Researcher: The target is sulfite reductase from Thioclava: MARAIPAQVVSANHLIEGDAIWFTGTGWCRSIAKAQVAETPEDAQVLLAQAQSGAEAARAVSLYLAEVAITPNGPRPTHFREIYRVRSHKTHPQLHEVS

The starting binder is a nanobody, numbered sequentially along its chain: EVQLQASGGGLVQAGGSLRLSCAASGRISPNRGLAWFRQAPGKEREFVTAIRRGGVFNSYTDSVKGRFTISRDNAKNTVYLEMNSLKPEDTAVYYCATGKFAAIEARPEAGVYHYWGQGTQVTVSS

Predicted complex (target, then binder):
């Protein structure tokens, strides 16, 4: 049973590179720290719709809402899969910007 | 749902000071950023400054650094812009804005702000 979802970001994969990217509100990036965060389920659906409207041009595929905690240092993933996706970028610094 | 009202503009001589206020009518999450933008006649709206809750991650466009200070009173749902050492090039309509979503950084992109106040005119004479 899922608990109430306090905060979410839009995560996706880059169509060509296959790696994790996050919606920033105006584009996509490989740093979760720049992601916009929805604080309610209603806001999360709005955020996802915004991300979907620009996803094809940005080559973002498989968009979904990922749970995060809001911390003073930025959004922090709360599930192992999402933590792993964030960590995968530490070995490829030249891939931090998508658009 | 959120309405913003900017006020405190006026006519001032170069070197003078003004304090702008942006009052919000609805609840604003403490995690949302608030920003000031300005638009001079015939120019695009440009970012001036933004504040995240707590004031830790403020950002300023280069032309106002050291002269402008943004602050926030969460109890009053109000953001302030203290403008000192004003120059004629600061002449513009100043707008305040906030986003629907939380962000860690005070962001300069207008597209992340979804609620915009009516502007207040600032005119700086030589």
């Amino acid at each position: 049973m899922a608990r109430a979802i306090p905060a979410q970001v839009v995560s996706a994969n880059h169509l060509i590179e296959g790696d994790a990217i996050w919606f920033t509100g105006t584009g996509w990036c490989r740093s979760i720290a720049k992601a916009q965060v929805a604080e309610t389920p209603e806001d999360a659906q709005v955020l996802l719709a915004q991300a979907q409207s620009g996803a094809e041009a940005a080559r973002a595929v498989s968009l979904y809402l990922a749970e995060v905690a809001i911390t003073p240092n930025g959004p922090r993933p709360t599930h192992f899969r999402e933590i792993y996706r964030v960590r995968s970028h530490k070995t490829h610094p030249q891939l931090h910007e998508v658009s | 749902e959120v309405q913003l009202q900017a006020s405190g503009g006026g006519l001032v001589q170069a070197g003078g000071s003004l304090r702008l206020s942006c009052a919000a009518s609805g609840r604003i999450s403490p995690n949302r950023g608030l920003a000031w933008f300005r638009q001079a006649p015939g120019k695009e709206r440009e970012f001036v400054t933004a504040i995240r809750r707590g004031g830790v991650f403020n950002s300023y466009t280069d032309s106002v650094k050291g002269r402008f200070t943004i602050s926030r009173d969460n109890a009053k749902n109000t953001v302030y812009l203290e403008m000192n050492s004003l120059k004629p090039e600061d002449t513009a309509v100043y707008y305040c804005a906030t986003g629907k979503f939380a962000a860690i950084e005070a962001r300069p992109e207008a597209g992340v702000y979804h609620y915009w106040g009516q502007g207040t005119q600032v005119t700086v004479s030589s």

Modeller: Every structure and effect on binding here is computed rather than measured, and may be mistaken.

Researcher: The first candidate gives the nanobody serine in place of Asn31 in CDR1, with histidine in place of Arg107 and tyrosine in place of Glu109 in CDR3. How does it fare?

Modeller: It ranks far worse. Originally, Asn31 hydrogen-bonds to target Glu39, Arg107 to the target backbone at Thr24 and Lys34, and Glu109 rests against target Thr26. The candidate has no reliable pose, so no single swap can be blamed.

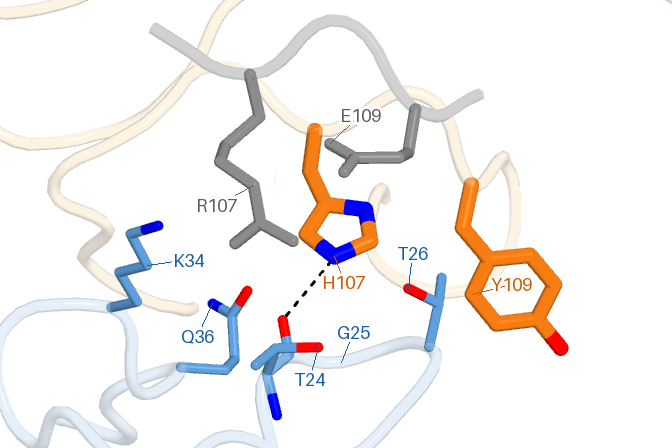
Histidine in place of Arg107 and tyrosine in place of Glu109, with old side chains gray, new ones orange, and target residues including Thr24, Thr26 and Lys34 blue. The close-ups each come from a single predicted structure, whose polar contacts are dashed; only those that persist from model to model count as bonds in the text.

Researcher: What about asparagine in place of Ser29 in CDR1, with tryptophan in place of Ile104 and tyrosine in place of Val112 in CDR3?

Modeller: That is predicted to weaken binding greatly. Ser29 hydrogen-bonds to target Glu39, Ile104 lies against target Asn73 and Gly74, and Val112 against target Gly25 and Gln36. Large rings may crowd those loops, though the new pose is too uncertain to tell.

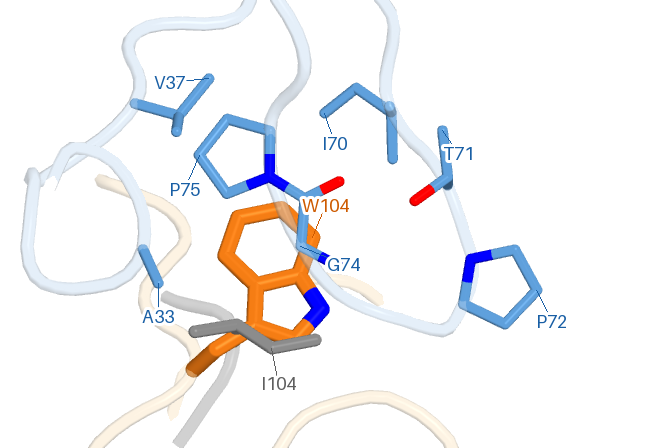
Tryptophan in place of Ile104, with target Ile70, Pro72 and Gly74.

Researcher: And tyrosine in place of Lys100 with tryptophan in place of Phe101, both in CDR3?

Modeller: A much poorer predicted binder, with no dependable placement. Tyrosine cannot keep Lys100's salt bridge to target Asp43. Phe101 nestles between target loop residues 36 to 38 and the helix bearing Val46 and Leu47, where tryptophan may be too large.

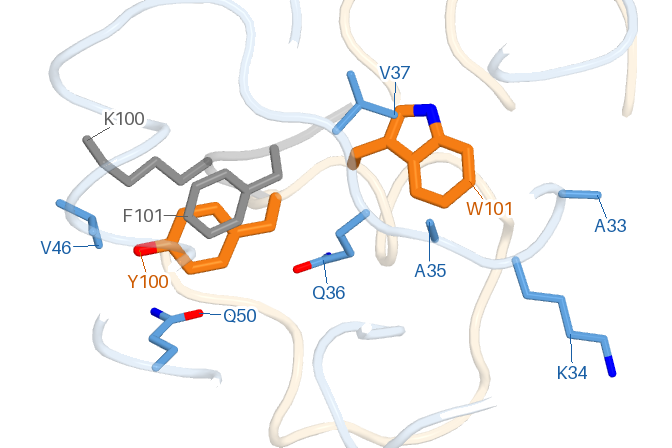
Tryptophan in place of Phe101 and tyrosine in place of Lys100, overlaid on the earlier pose with target Gln36, Val37 and Val46.

Researcher: Tryptophan in place of Phe57 in CDR2, and proline in place of Arg107?

Modeller: Predicted binding is essentially unchanged, so the starting design remains the baseline. Phe57's faint contact with target Pro72 disappears, as do Arg107's hydrogen bonds and nearby packing on target Thr26 and Gln36. These contacts appear dispensable.

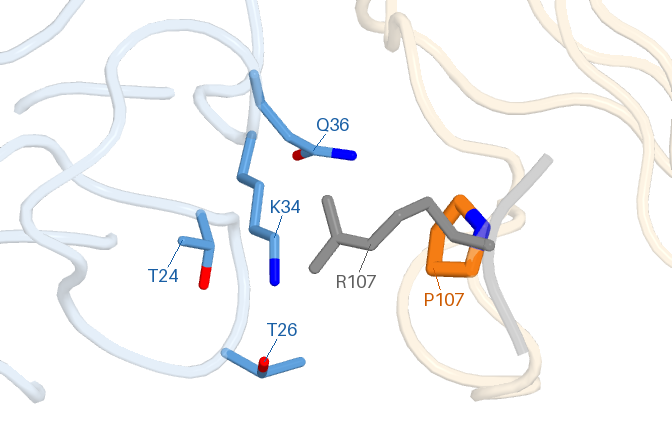
Proline in place of Arg107, with target Thr24 and Lys34.

Researcher: Phenylalanine in place of Arg52 in CDR2, with tryptophan in place of Phe101 and glutamine in place of Ala102 in CDR3?

Modeller: This ranks far worse. In the baseline, Arg52 hydrogen-bonds to the backbone of target Pro72, and Ala102 pairs backbone to backbone with target Val37. No trustworthy pose emerges. Tryptophan at 101 is again a suspect, but is not isolated.

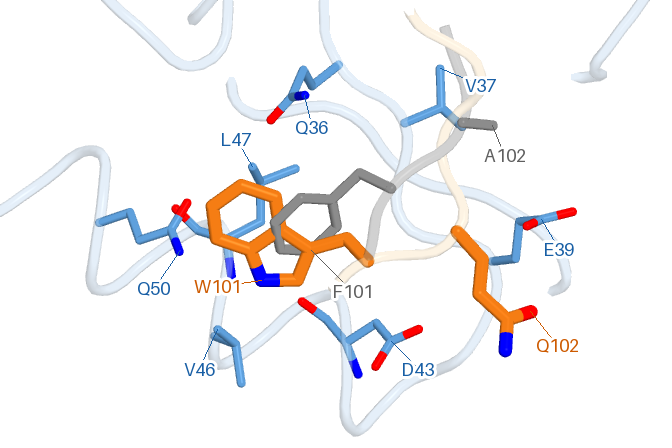
Tryptophan in place of Phe101 and glutamine in place of Ala102, overlaid on the earlier pose with target Val37, Glu39 and Leu47.

Researcher: How about glutamate in place of Ile104 and isoleucine in place of Val112?

Modeller: Binding is predicted to weaken sharply. Both original residues lean on target loops. A negative charge beside target Asn73 and Gly74 may be costly, but without a settled pose that is conjecture.

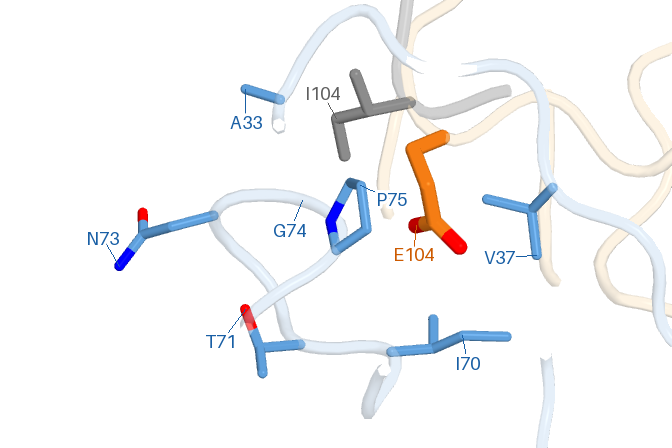
Glutamate in place of Ile104, with target Asn73 and Gly74.

Researcher: Phenylalanine in place of Ser29, histidine in place of Asn31 and aspartate in place of Phe101?

Modeller: It ranks far worse and cannot be placed reliably. Phenylalanine lacks the hydroxyl Ser29 offers target Glu39, while aspartate would put a negative charge where a ring meets target Val46, Leu47 and the acidic Asp43. Either could hurt.

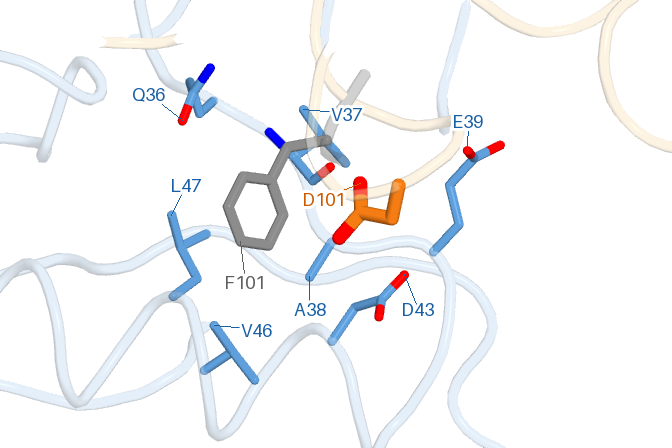
Aspartate in place of Phe101, overlaid on the earlier pose with target Asp43, Val46 and Leu47.

Researcher: What of asparagine in place of Gly55 in CDR2 and arginine in place of Lys100?

Modeller: The pair is predicted to strengthen binding and joins the baseline. Arg100 keeps the salt bridge to target Asp43 and also reaches Val46, plausibly through its longer, flatter side chain. Position 55 makes no lasting contact either way, though its contribution cannot be excluded. Elsewhere, Ile104 gains target Pro75 and Glu109 leaves target Thr26.

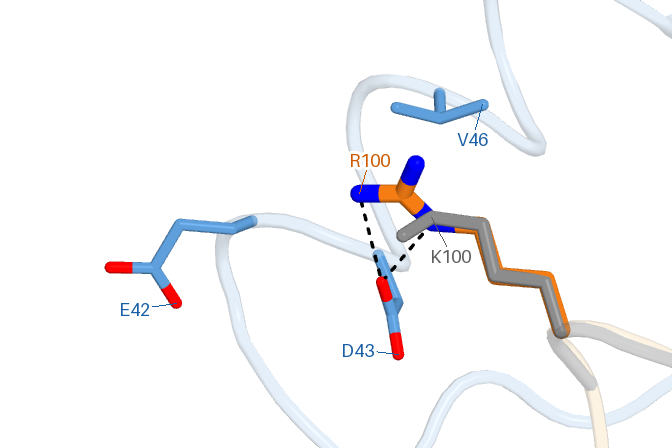
Arginine in place of Lys100, with target Asp43 and Val46.

Researcher: Leucine in place of Asn31, glutamine in place of Ile104 and asparagine in place of Arg107?

Modeller: That is a poorer predicted binder than the new baseline. Leu31 still meets target Ile70 but cannot hydrogen-bond to Glu39. Gln104 trades packing along target residues 73 to 75 for a hydrogen bond to Gly74's backbone, and Asn107 only grazes target Thr24. The new bond apparently does not repay the losses.

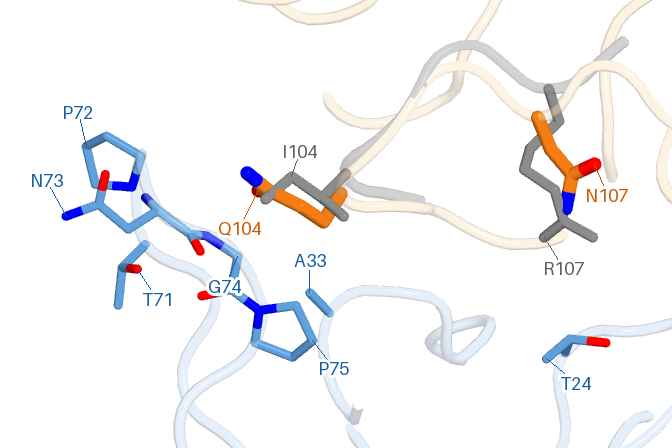
Glutamine in place of Ile104 and asparagine in place of Arg107, with target Thr24, Ala33 and Gly74.

Researcher: Glycine in place of Arg52, histidine in place of Phe57 and leucine in place of Phe101?

Modeller: Predicted binding is far weaker, and the pose is unresolved. Arg52 and Phe57 sit by target Pro72 in the baseline. Leucine is hydrophobic but may underfill Phe101's site, although the CDR2 swaps cloud that reading.

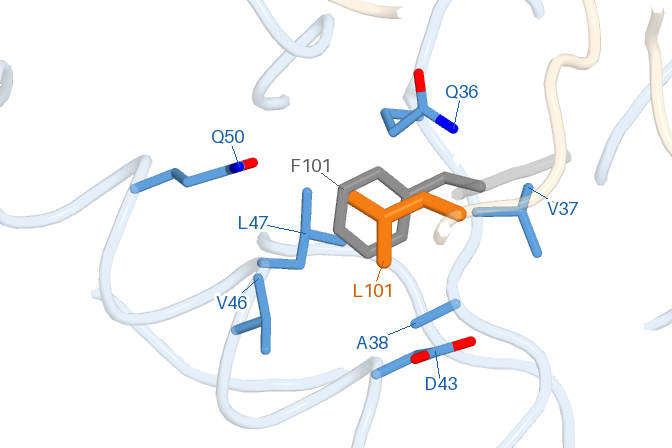
Leucine in place of Phe101, with target Val37, Val46 and Leu47.

Researcher: And arginine in place of both Asn31 and Ile104?

Modeller: It ranks far worse. The baseline has Asn31 on target Glu39 and Ile70, and Ile104 on target Ala33 and residues 73 to 75. With no credible new pose, the contacts do not explain the drop.

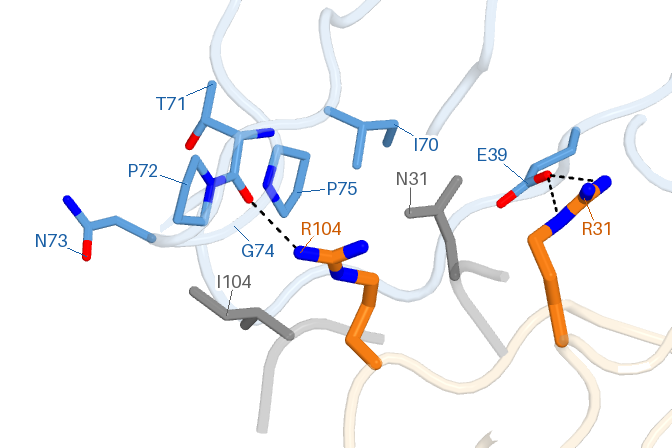
Arginine in place of Ile104 and Asn31, with target Glu39, Ile70 and Asn73.

Researcher: Asparagine in place of Arg52, glycine in place of Arg53 and arginine in place of Ile104?

Modeller: This is a better predicted binder and becomes the baseline. Arg104 keeps target Asn73 and Gly74 but loses Ala33 and Pro75. Arg52's light touch on the target goes, and position 53 has no stable contact before or after. Nothing there explains the gain. Perhaps removing two CDR2 arginines makes a new positive charge easier to accommodate.

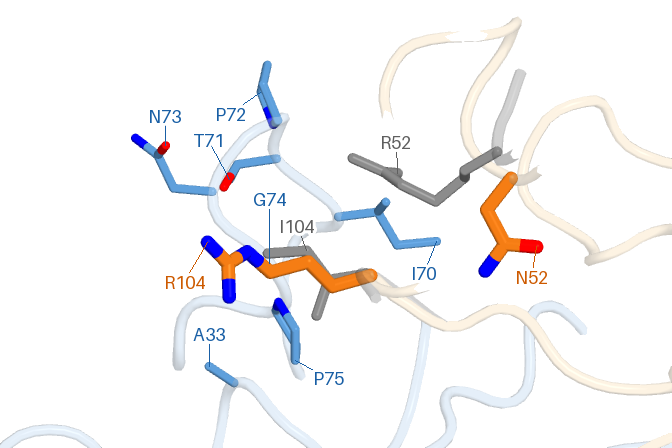
Arginine in place of Ile104 and asparagine in place of Arg52, with target Pro72, Asn73 and Gly74.

Researcher: What happens with arginine in place of Asn31, valine in place of Ala102 and methionine in place of Val112?

Modeller: It ranks about level, so the baseline stays. Arg31 turns the hydrogen bond with target Glu39 into a salt bridge, Val102 adds target Ile70, and Met112 extends from target Gln36 to Gly25 and Thr26. Extra contacts bring no net predicted benefit here.

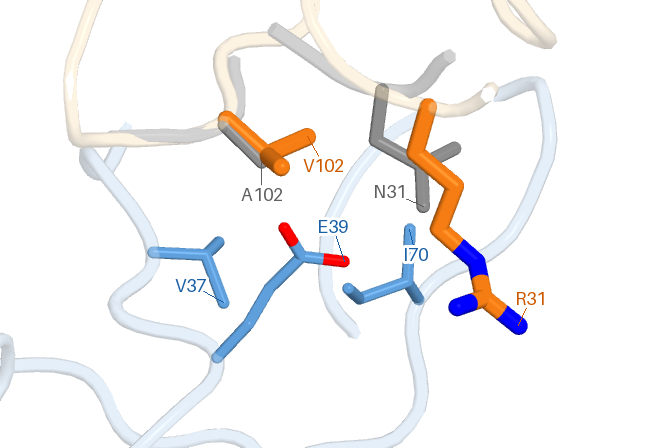
Valine in place of Ala102 and arginine in place of Asn31, with target Val37, Glu39 and Ile70.

Researcher: Methionine in place of Leu34 in CDR1, again with valine in place of Ala102 and methionine in place of Val112?

Modeller: This ranks better, and all three swaps enter the baseline. Val102 keeps the backbone bond to target Val37, and its added methyl groups reach target Ile70. Met112 only brushes the target, and position 34 has no steady contact before or after. Meanwhile, Arg104 nears the like-charged target Lys34, and Arg107 loses its bond to target Thr24. Valine's packing may help, but the previous candidate has it too, so keeping Asn31 or adding Met34 probably matters.

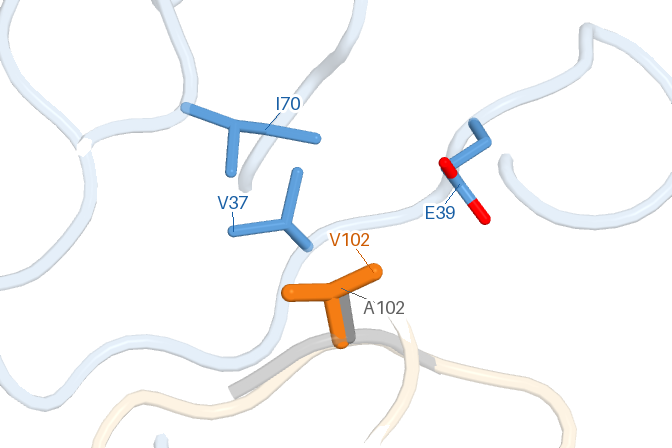
Valine in place of Ala102, with target Val37, Glu39 and Ile70.

Researcher: Tyrosine in place of Asn31, glycine in place of Val56 in CDR2 and serine in place of Arg104?

Modeller: Together they are predicted to weaken binding. Tyr31 spreads over target residues 70 to 72 but gives up Glu39, and Gly56 loses valine's packing on target Pro72. Ser104 leaves target Asn73 and Gly74 to bond with Ala33's backbone, ending the charge conflict with Lys34. Binder Asn55 and Arg107 also gain bonds to the target backbone, yet the losses seem to dominate.

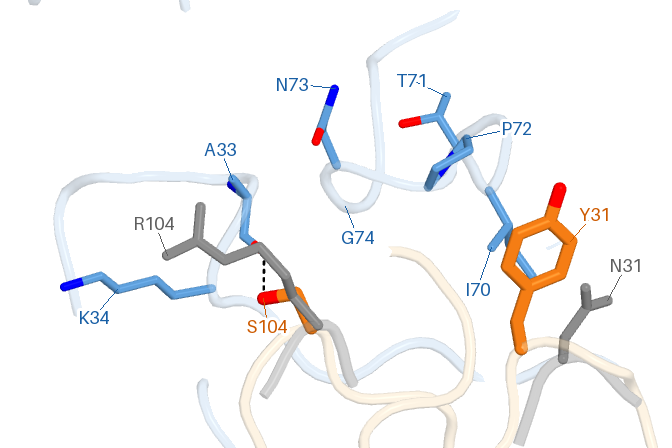
Serine in place of Arg104 and tyrosine in place of Asn31, with target Ala33, Lys34 and Ile70.

Researcher: Proline in place of Ser29 and glutamate in place of Arg32 in CDR1, plus serine in place of Gly54 in CDR2?

Modeller: A far poorer predicted binder, with no convincing pose. Arg32 forms salt bridges with target Glu39 and Asp43, which glutamate would likely repel. Proline also removes Ser29's hydroxyl, while Gly54 only skims target Pro72 to begin with.

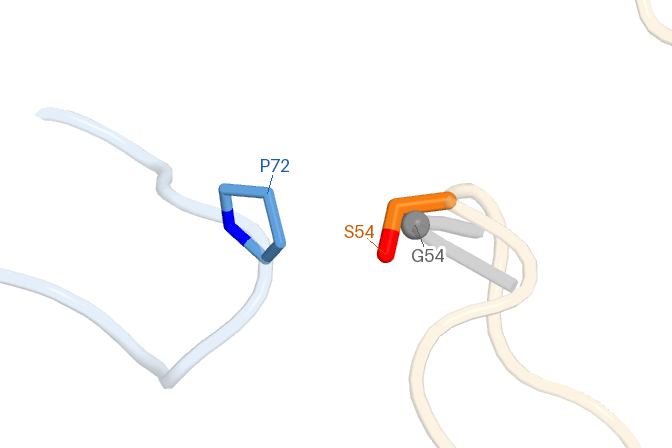
Serine in place of Gly54, overlaid on the earlier pose with target Pro72.

Researcher: Histidine in place of Arg32, lysine in place of Phe101 and arginine in place of Met112?

Modeller: It ranks far worse. The pose is uncertain, but mostly neutral histidine probably forfeits Arg32's salt bridges, and lysine would bring charge into Phe101's largely hydrophobic site. Met112 has only light contacts to lose.

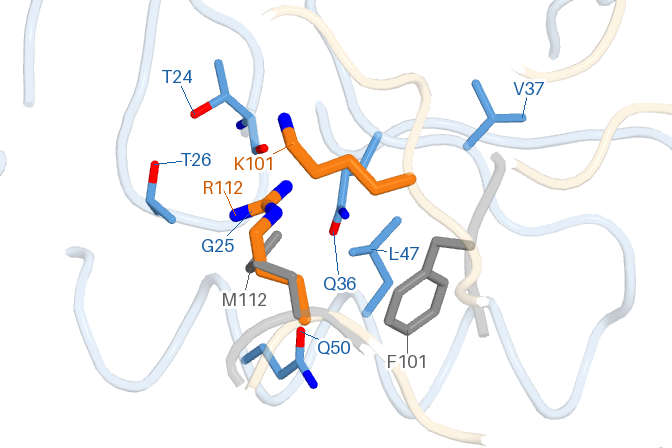
Lysine in place of Phe101 and arginine in place of Met112, overlaid on the earlier pose with target Thr26, Gln36 and Leu47.

Researcher: Which design ranks best overall?

Modeller: The one carrying Met34, Asn52, Gly53, Asn55, Arg100, Val102, Arg104 and Met112. It is a far better predicted binder than the start, with a confidently modelled interface: EVQLQASGGGLVQAGGSLRLSCAASGRISPNRGMAWFRQAPGKEREFVTAINGGNVFNSYTDSVKGRFTISRDNAKNTVYLEMNSLKPEDTAVYYCATGRFVAREARPEAGMYHYWGQGTQVTVSS

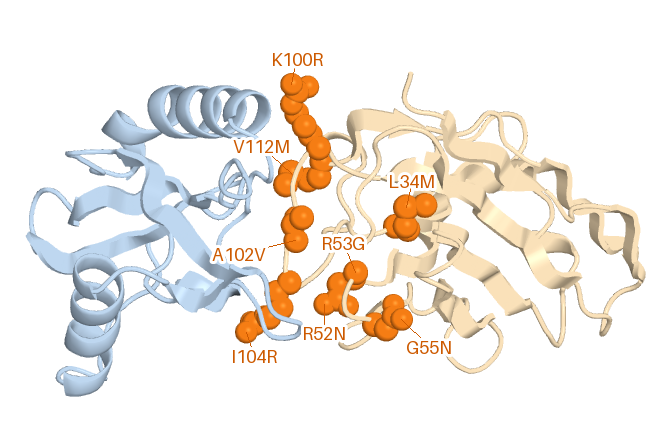
The final complex, with the target pale blue, the binder pale orange and side chains that differ from the start as orange spheres.

Researcher: What does this target want from a binder?

Modeller: The predictions favor phenylalanine at binder position 101, between the target's Val37 loop and its helix. Beside it, they favor a small hydrophobic residue such as valine at 102, preserving the backbone pairing. Target Glu39 and Asp43 suit hydrogen-bonding or positive partners, supplied by binder Ser29, Asn31, Arg32 and Arg100. At binder 104, isoleucine or, in some combinations, arginine can lie along target Asn73 and Gly74, while binder Val56 covers target Pro72. Binder positions 52 and 107 seem less demanding.

The predictions argue against replacing Phe101, removing Arg32's positive charge, or trading polar contacts with target Glu39 for bulk. Each of those warnings is inferred from swaps made in combination.